# Nanobody substitutions against a glycosyl hydrolase family 31 C-terminal domain-containing protein

An arginine on one of the target's strands gave this site its character, placing a positive charge among the leucine and valine side chains that the nanobody covered. The rest of the site spread across neighbouring loops and a helical stretch. The target was a glycosyl hydrolase family 31 C-terminal domain-containing protein from Euteleostomi, possibly a single domain of it.

Target sequence: MQFSIPPWLYDKEVVEIAQKFTELHESLVAPLLLELAGEVTDTGDPIIRPIWWISPRDAATHRIDSQFLIGDTLMVAPVLEMGKQERDVYLPAGKWRSYKGELFEKTPVLLTDYPVDLDEVAYFLWVS

Starting nanobody, a 122-residue VHH: EVQLLESGGGEVQPGGSLRLSCAASGFTGIVLMESWYRQAPGKQREWVSVIDLDGYTRYAESVKGRFTISRDNAKNTLYLQMSSLRAEDTAVYYCTSLELHRDYGGYLDNYWGQGTLVTVKP

The two are predicted to dock like this:
């Protein structure tokens, strides 16, 4: 499988977080990767994308480098600060279902101090 | 066509137990997660619990230790075992499923059941 990597993904910290997330959530990520493999081969689009990829005219997404996409549908929001059990999460326009099964339809929205347990990585699935 | 059919609701005394079932059919893709929601009269729909593809479970704080979500893959059925029921658990309970369609590009659809009423008598 070949990937196209955008410039911000050369940040070693982002790559390491994505690798850990993939290992922890293999059953979720593997089906998404299989669907993306054909698209990436044809288009050259990266597997891991900045969140502005799906909302390029939303200026708030341009400043966010602590959330990333796997494809168009899976957004990962890791807690980057050691010991913290919350983070702010920006959800661009769309319907999003959290890893807890919560549904967010009133978007775009900033979720302030969104709780995340120490052994979790928060993620959100875009729902059509 | 995907169908989700809840059953097992009814009347119960405080401290009692019920098991809700959600029989599913019609999926053509991969079910990534299944959840229970509830809606009490005059209130907004409230998340209760989720089980994901990996079998990890999570619960709303108000039900932790009292409710257990589980799944029987052979029967394609989701369960919610409810115990130590309280008056505030009175609600219509809904199951939901999130399906990944495995066409080129992939996309996610969410489905809801019709609901089953649980009444905890005061």
């Amino acid at each position: 499988m070949q990937f196209s990597i955008p410039p911000w993904l050369y940040d070693k910290e982002v790559v390491e977080i994505a690798q850990k997330f993939t290992e922890l959530h293999e059953s979720l990520v593997a089906p998404l990767l299989l669907e993306l493999a054909g698209e990436v081969t044809d288009t050259g689009d990266p597997i891991i994308r900045p969140i502005w990829w799906i909302s390029p005219r939303d200026a708030a997404t341009h400043r966010i480098d602590s959330q990333f996409l796997i494809g168009d549908t899976l957004m990962v929001a890791p807690v980057l600060e050691m010991g913290k059990q919350e983070r702010d999460v920006y959800l661009p326009a769309g319907k999003w279902r959290s890893y807890k099964g919560e549904l967010f339809e009133k978007t775009p929205v900033l979720l302030t101090d969104y709780p995340v347990d120490l052994d979790e990585v928060a993620y959100f699935l875009w729902v059509s | 066509e995907v169908q989700l059919l809840e059953s097992g609701g009814g009347e119960v005394q405080p401290g009692g137990s019920l098991r809700l079932s959600c029989a599913a059919s019609g999926f053509t893709g991969i079910v990534l997660m299944e959840s229970w929601y509830r809606q009490a009269p005059g209130k907004q729909r409230e998340w209760v619990s989720v089980i994901d593809l990996d079998g990890y479970t999570r619960y709303a704080e108000s039900v932790k230790g009292r409710f257990t979500i589980s799944r029987d893959n052979a029967k394609n059925t989701l369960y919610l075992q409810m115990s130590s029921l309280r008056a505030e658990d009175t609600a219509v309970y809904y199951c939901t499923s999130l399906e990944l369609h495995r066409d080129y590009g992939g996309y996610l659809d969410n489905y809801w059941g019709q609901g089953t009423l649980v009444t905890v008598k005061p």

Residues are numbered sequentially along each chain, not by an antibody scheme. All structures and binding outcomes here were predictions, with no experimental measurements behind them. Each design was compared with the reference, meaning the best design up to that point, beginning with the starting nanobody.

## R58Q

R58Q, in CDR2, was predicted to weaken binding greatly. The arginine had formed a salt bridge with target E120, lain against target Y99 and K100, and hydrogen-bonded to the Y99 backbone. Glutamine is shorter and uncharged, but the variant could not be placed reliably on the target, so the cause remained uncertain.

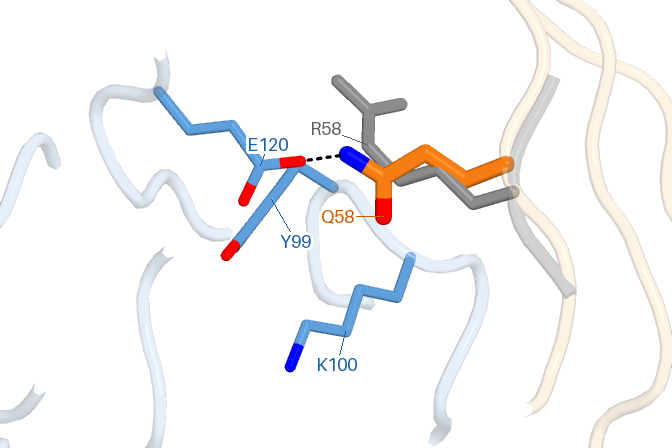
R58Q beside target Y99, K100 and E120, with the old side chain gray, the new one orange and target residues blue. Here and below, any dashes link polar atoms that lie close in one sampled model; a bond that most other predictions lack is treated as absent in the text.

## L98W+R102V

The CDR3 pair L98W+R102V ranked far worse than the reference. Binder L98 had rested against target L125 and V127, while binder R102 had paired with target E35. No dependable binding geometry emerged. The bulky tryptophan may have crowded the hydrophobic patch, and valine could not keep the salt bridge, but neither effect was isolated.

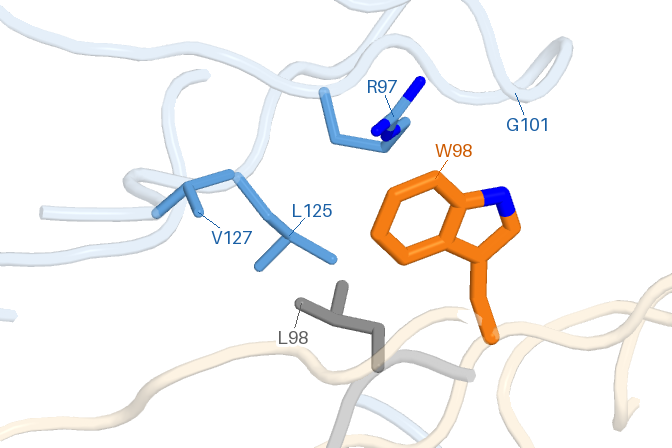
L98W with target R97, G101, L125 and V127.

## M33R

With M33R in CDR1, predicted affinity was lower. The methionine had leaned against target R97, the site's strand arginine. Repulsion between the two arginines, or the cost of burying a charge, was a plausible reason, although the variant's placement was too uncertain to show either.

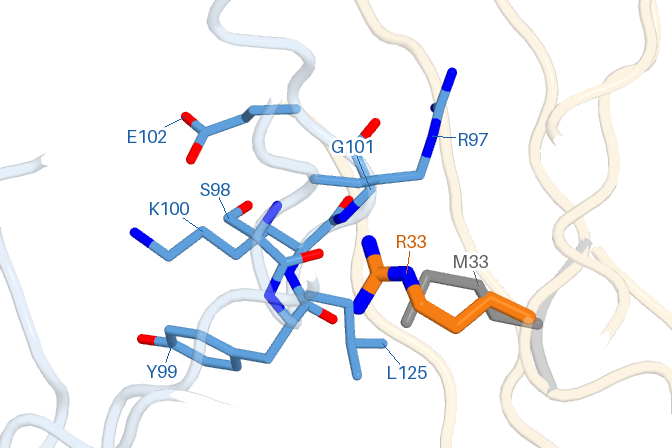
M33R laid onto the earlier design's pose, with target R97, Y99, G101 and L125.

## D54F

The modelled interaction got much weaker with D54F in CDR2. The aspartate had sat against target S27, in the helical stretch, and hydrogen-bonded to it. A phenyl ring cannot supply that bond and needs more room, which may explain why no convincing complex was obtained.

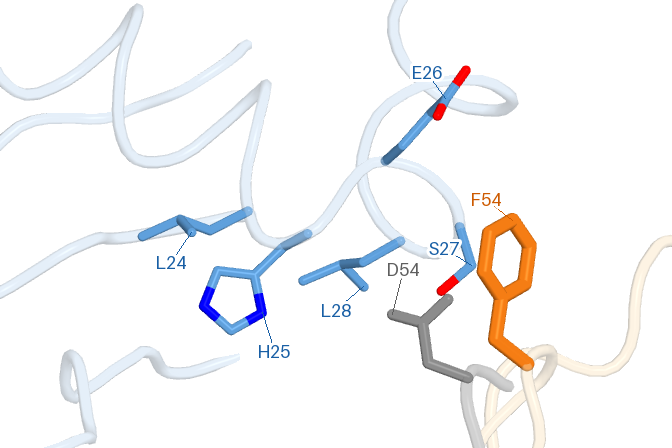
D54F beside target L24, H25, E26, S27 and L28.

## N110D

N110D, in CDR3, was predicted to strengthen binding. Asparagine had hydrogen-bonded to target R97, whereas aspartate formed salt bridges with both R97 and target K95 and lay against the lysine. Adding a negative charge with almost no change in shape apparently suited this basic pair, even though binder M33 lost its contact with R97. The design became the reference.

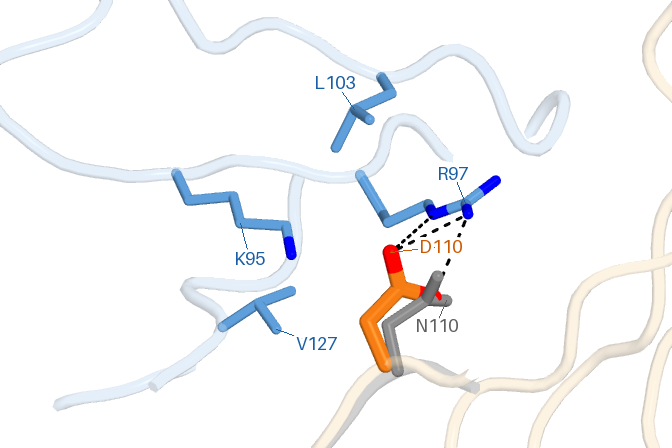
N110D with target K95, R97, L103 and V127.

## M33P

Predicted binding was sharply reduced by M33P. In the new reference, the methionine only grazed the target around Y99, Y123 and L125, so its contacts did not explain so large a loss. Proline restricts the backbone and removes an amide hydrogen, and it may have distorted CDR1. There was no trustworthy model of the complex to check this against.

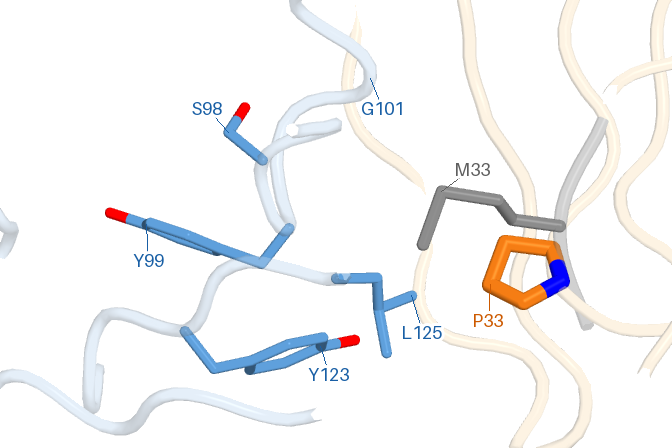
M33P near target S98, Y99, G101, Y123 and L125.

## L53I

L53I, in CDR2, ranked better. Leucine had contacted target S27, and isoleucine reached target L28 as well. Nearby, binder D52 gained a hydrogen bond to target Y123, and binder D54 gained contact with target H25 and a hydrogen bond to the S27 backbone. Binder R58 lost its bond to the backbone of target Y99. Branching closer to the main chain seemed to seat CDR2 more snugly against the helix. The reference now carried L53I+N110D.

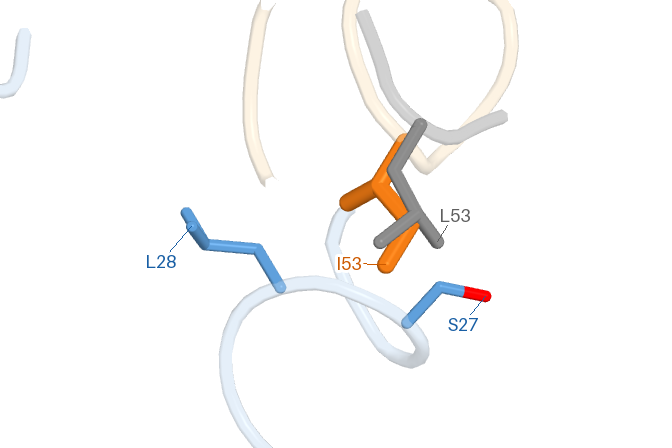
L53I beside target S27 and L28.

## L32V

L32V, in CDR1, left predicted binding essentially unchanged. Valine met target L28 as leucine had, suggesting that a smaller aliphatic side chain sufficed. Elsewhere, binder R58 lost its close packing with target E120. The substitution was not kept.

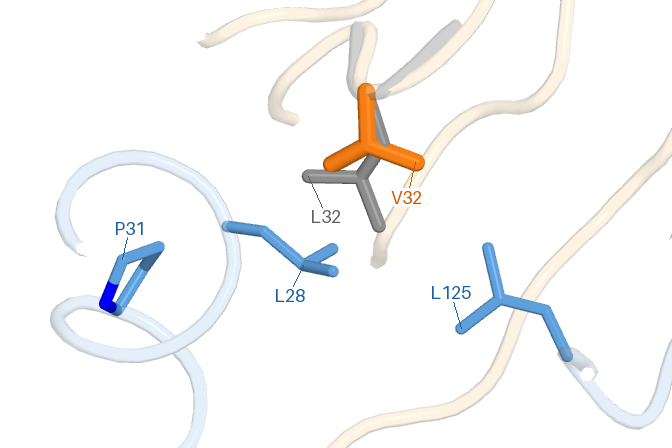
Binder L32V with target L28, P31 and L125.

## D54Q

D54Q was predicted to weaken binding. In this reference, the aspartate hydrogen-bonded to the target S27 side chain and to the backbone of target E26, S27 and L28. Glutamine stayed against target H25 and S27 but made none of those bonds. Binder D52 also lost its bond to target Y123, and binder Y56 its contacts with target L24 and H25. A short carboxylate is well suited to backbone amides near the start of a helix, and the longer, neutral side chain probably could not fill that role.

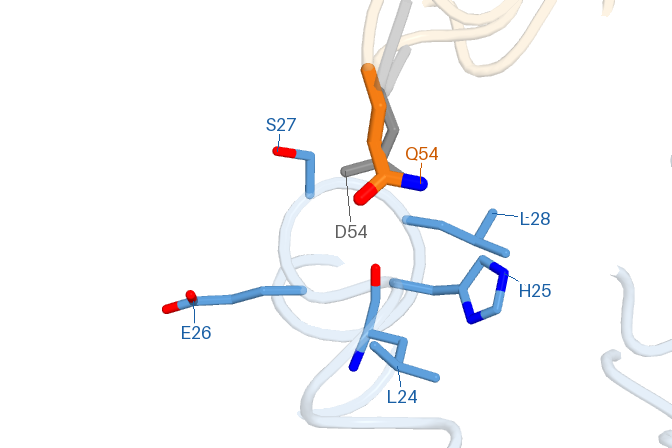
D54Q alongside target residues L24 through L28.

## R58T

R58T ranked about level with the reference. Threonine kept contact with target K100 but gave up target Y99 and the salt bridge to target E120, so that bridge looked dispensable here. The contacts did not explain why glutamine had fared so much worse. Either the side chain's shape or the intervening L53I+N110D could have mattered. The reference retained arginine.

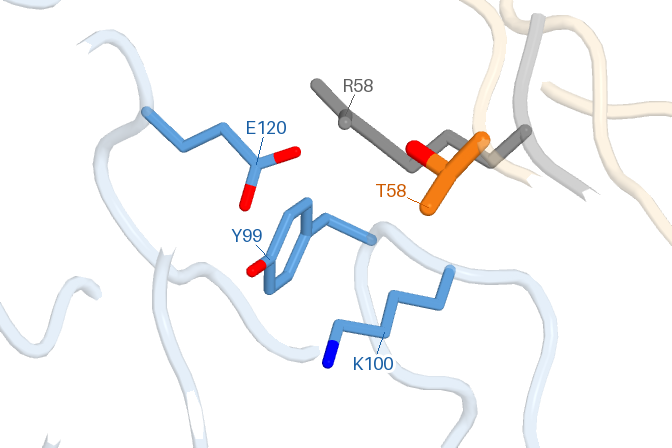
R58T with target Y99, K100 and E120.

## R102F

Predicted affinity stayed about the same with R102F in CDR3. By this stage the arginine touched target E35 without forming a salt bridge, so its charge may have contributed little. Phenylalanine preserved that contact and added target P31. Binder R58 regained its bond to the target Y99 backbone while losing its packing with target E120. The reference did not change.

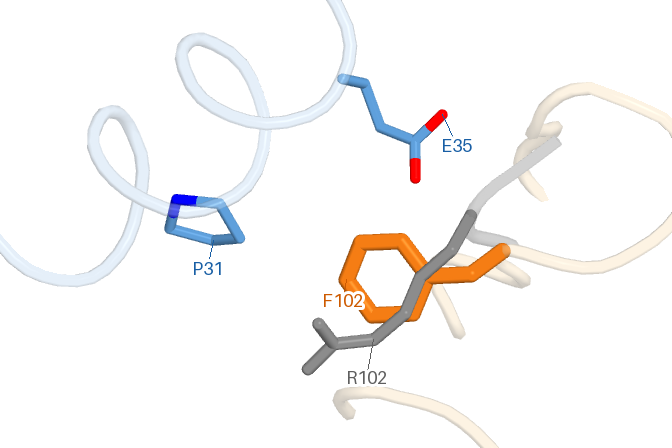
R102F beside target P31 and E35.

## D54F+D103E

D54F+D103E greatly reduced predicted binding, and the complex could not be modelled with confidence. Binder D103 had only brushed target E35, whereas binder D54 had held the hydrogen-bond network around target S27. Since D54F alone had already ranked far worse, it was the likelier cause, though D103E was never tested separately.

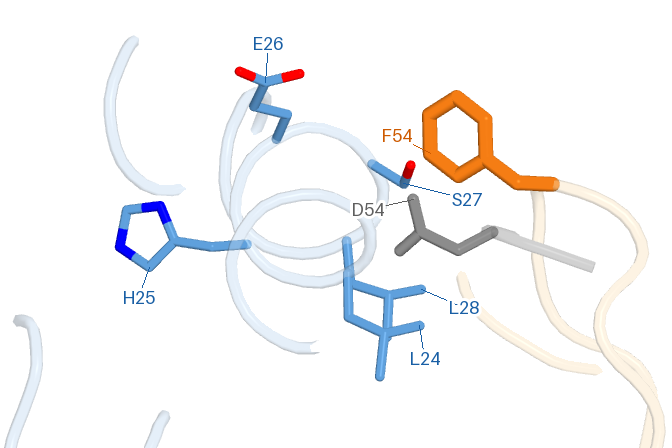
D54F from the paired design, with target residues L24 through L28.

## L100Y+L108W

With L100Y+L108W in CDR3, the modelled interaction got far weaker. Tyrosine met target P31 and L32, as leucine had. Tryptophan kept the contacts with target T73 and L125 and the backbone-mediated bonds to target S128. It also reached target L28, L32 and V127 and hydrogen-bonded to T73. In CDR2, however, binder D52, I53 and D54 lost contacts with target Y123, L28 and H25, respectively. The added bulk may have levered CDR2 out of position, though the two substitutions could not be judged apart.

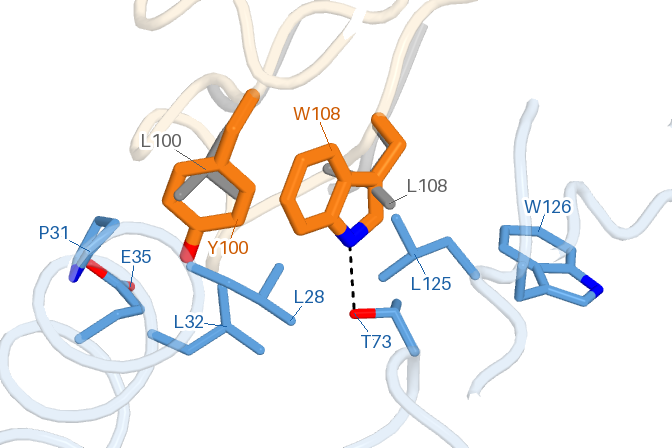
L100Y+L108W with target L28, P31, L32, T73 and L125.

## I53P+D54Y

Predicted affinity was much lower for I53P+D54Y. Proline made no lasting contact where isoleucine had met target S27 and L28, and tyrosine merely skimmed S27 in place of the aspartate's hydrogen bonds. Binder D52 and Y56 lost their bonds to target Y123 and L24. Much of CDR2 appeared to disengage, and a new contact between binder L108 and target V127 did not compensate.

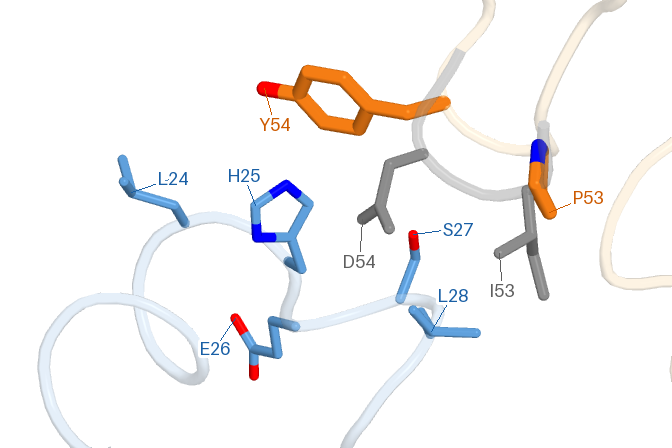
I53P+D54Y beside target L24, H25, E26, S27 and L28.

## L98V+R102H

L98V+R102H improved predicted binding. Valine kept the leucine's contacts with target R97 and V127 but no longer reached target L125. Histidine stayed against target E35 and added a hydrogen bond to it. Binder T96 gained contact with R97, binder L108 with V127, and framework R45 formed a salt bridge with target E105. The smaller side chains may have let the nanobody settle closer, but neither could be credited alone. Both were carried forward.

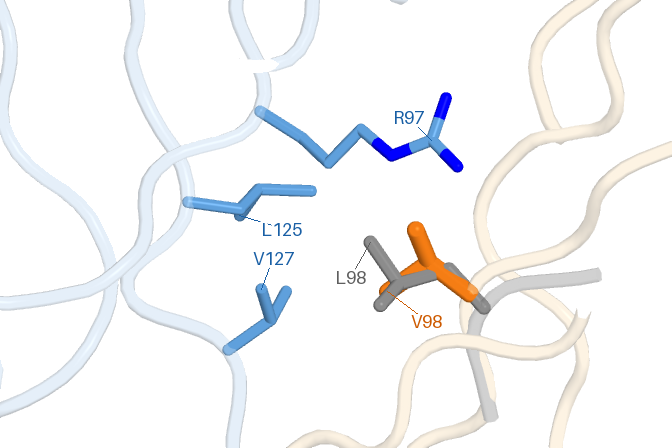
L98V with target R97, L125 and V127.

## L53I+L98V+R102H+N110D

The best design overall carried L53I+L98V+R102H+N110D. It ranked far better than the starting nanobody, and its interface was predicted with confidence.

Final sequence: EVQLLESGGGEVQPGGSLRLSCAASGFTGIVLMESWYRQAPGKQREWVSVIDIDGYTRYAESVKGRFTISRDNAKNTLYLQMSSLRAEDTAVYYCTSVELHHDYGGYLDDYWGQGTLVTVKP

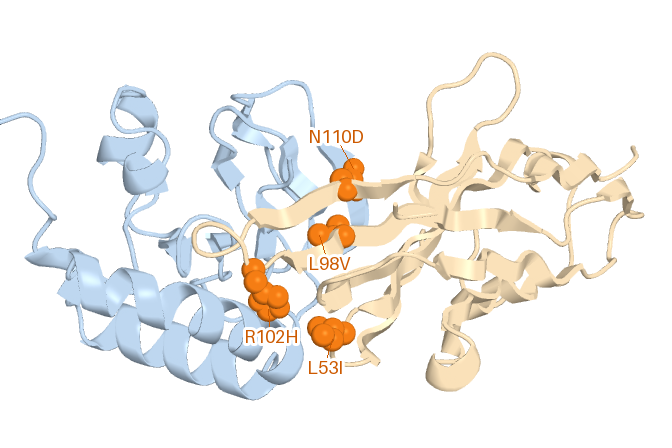
The whole final complex, with the target pale blue, the binder pale orange and the side chains of L53I+L98V+R102H+N110D as orange spheres.

## What the predictions favored

The predictions favored two well-placed aspartates on the binder: D110 facing target K95 and R97, and D54 bonding to the helix around target S27. They preferred compact aliphatic side chains nearby, with I53 against target L28, L100 against target P31 and L32, and L108 against target L125 and V127. Binder V98 and H102 were favored as a pair. Framework Y37 and W47 hydrogen-bonded to the target backbone between K100 and L103, but were never varied.

There was some latitude for valine at binder position 32 and phenylalanine at 102. Position 58 called for more caution, having tolerated threonine in one background but not glutamine in another. The predictions argued against replacing binder D54, against arginine or proline at 33, and against the combinations that put proline at 53 or large aromatics at 98, 100 and 108. Extra contact in CDR3 brought no predicted benefit when CDR2 loosened at the same time.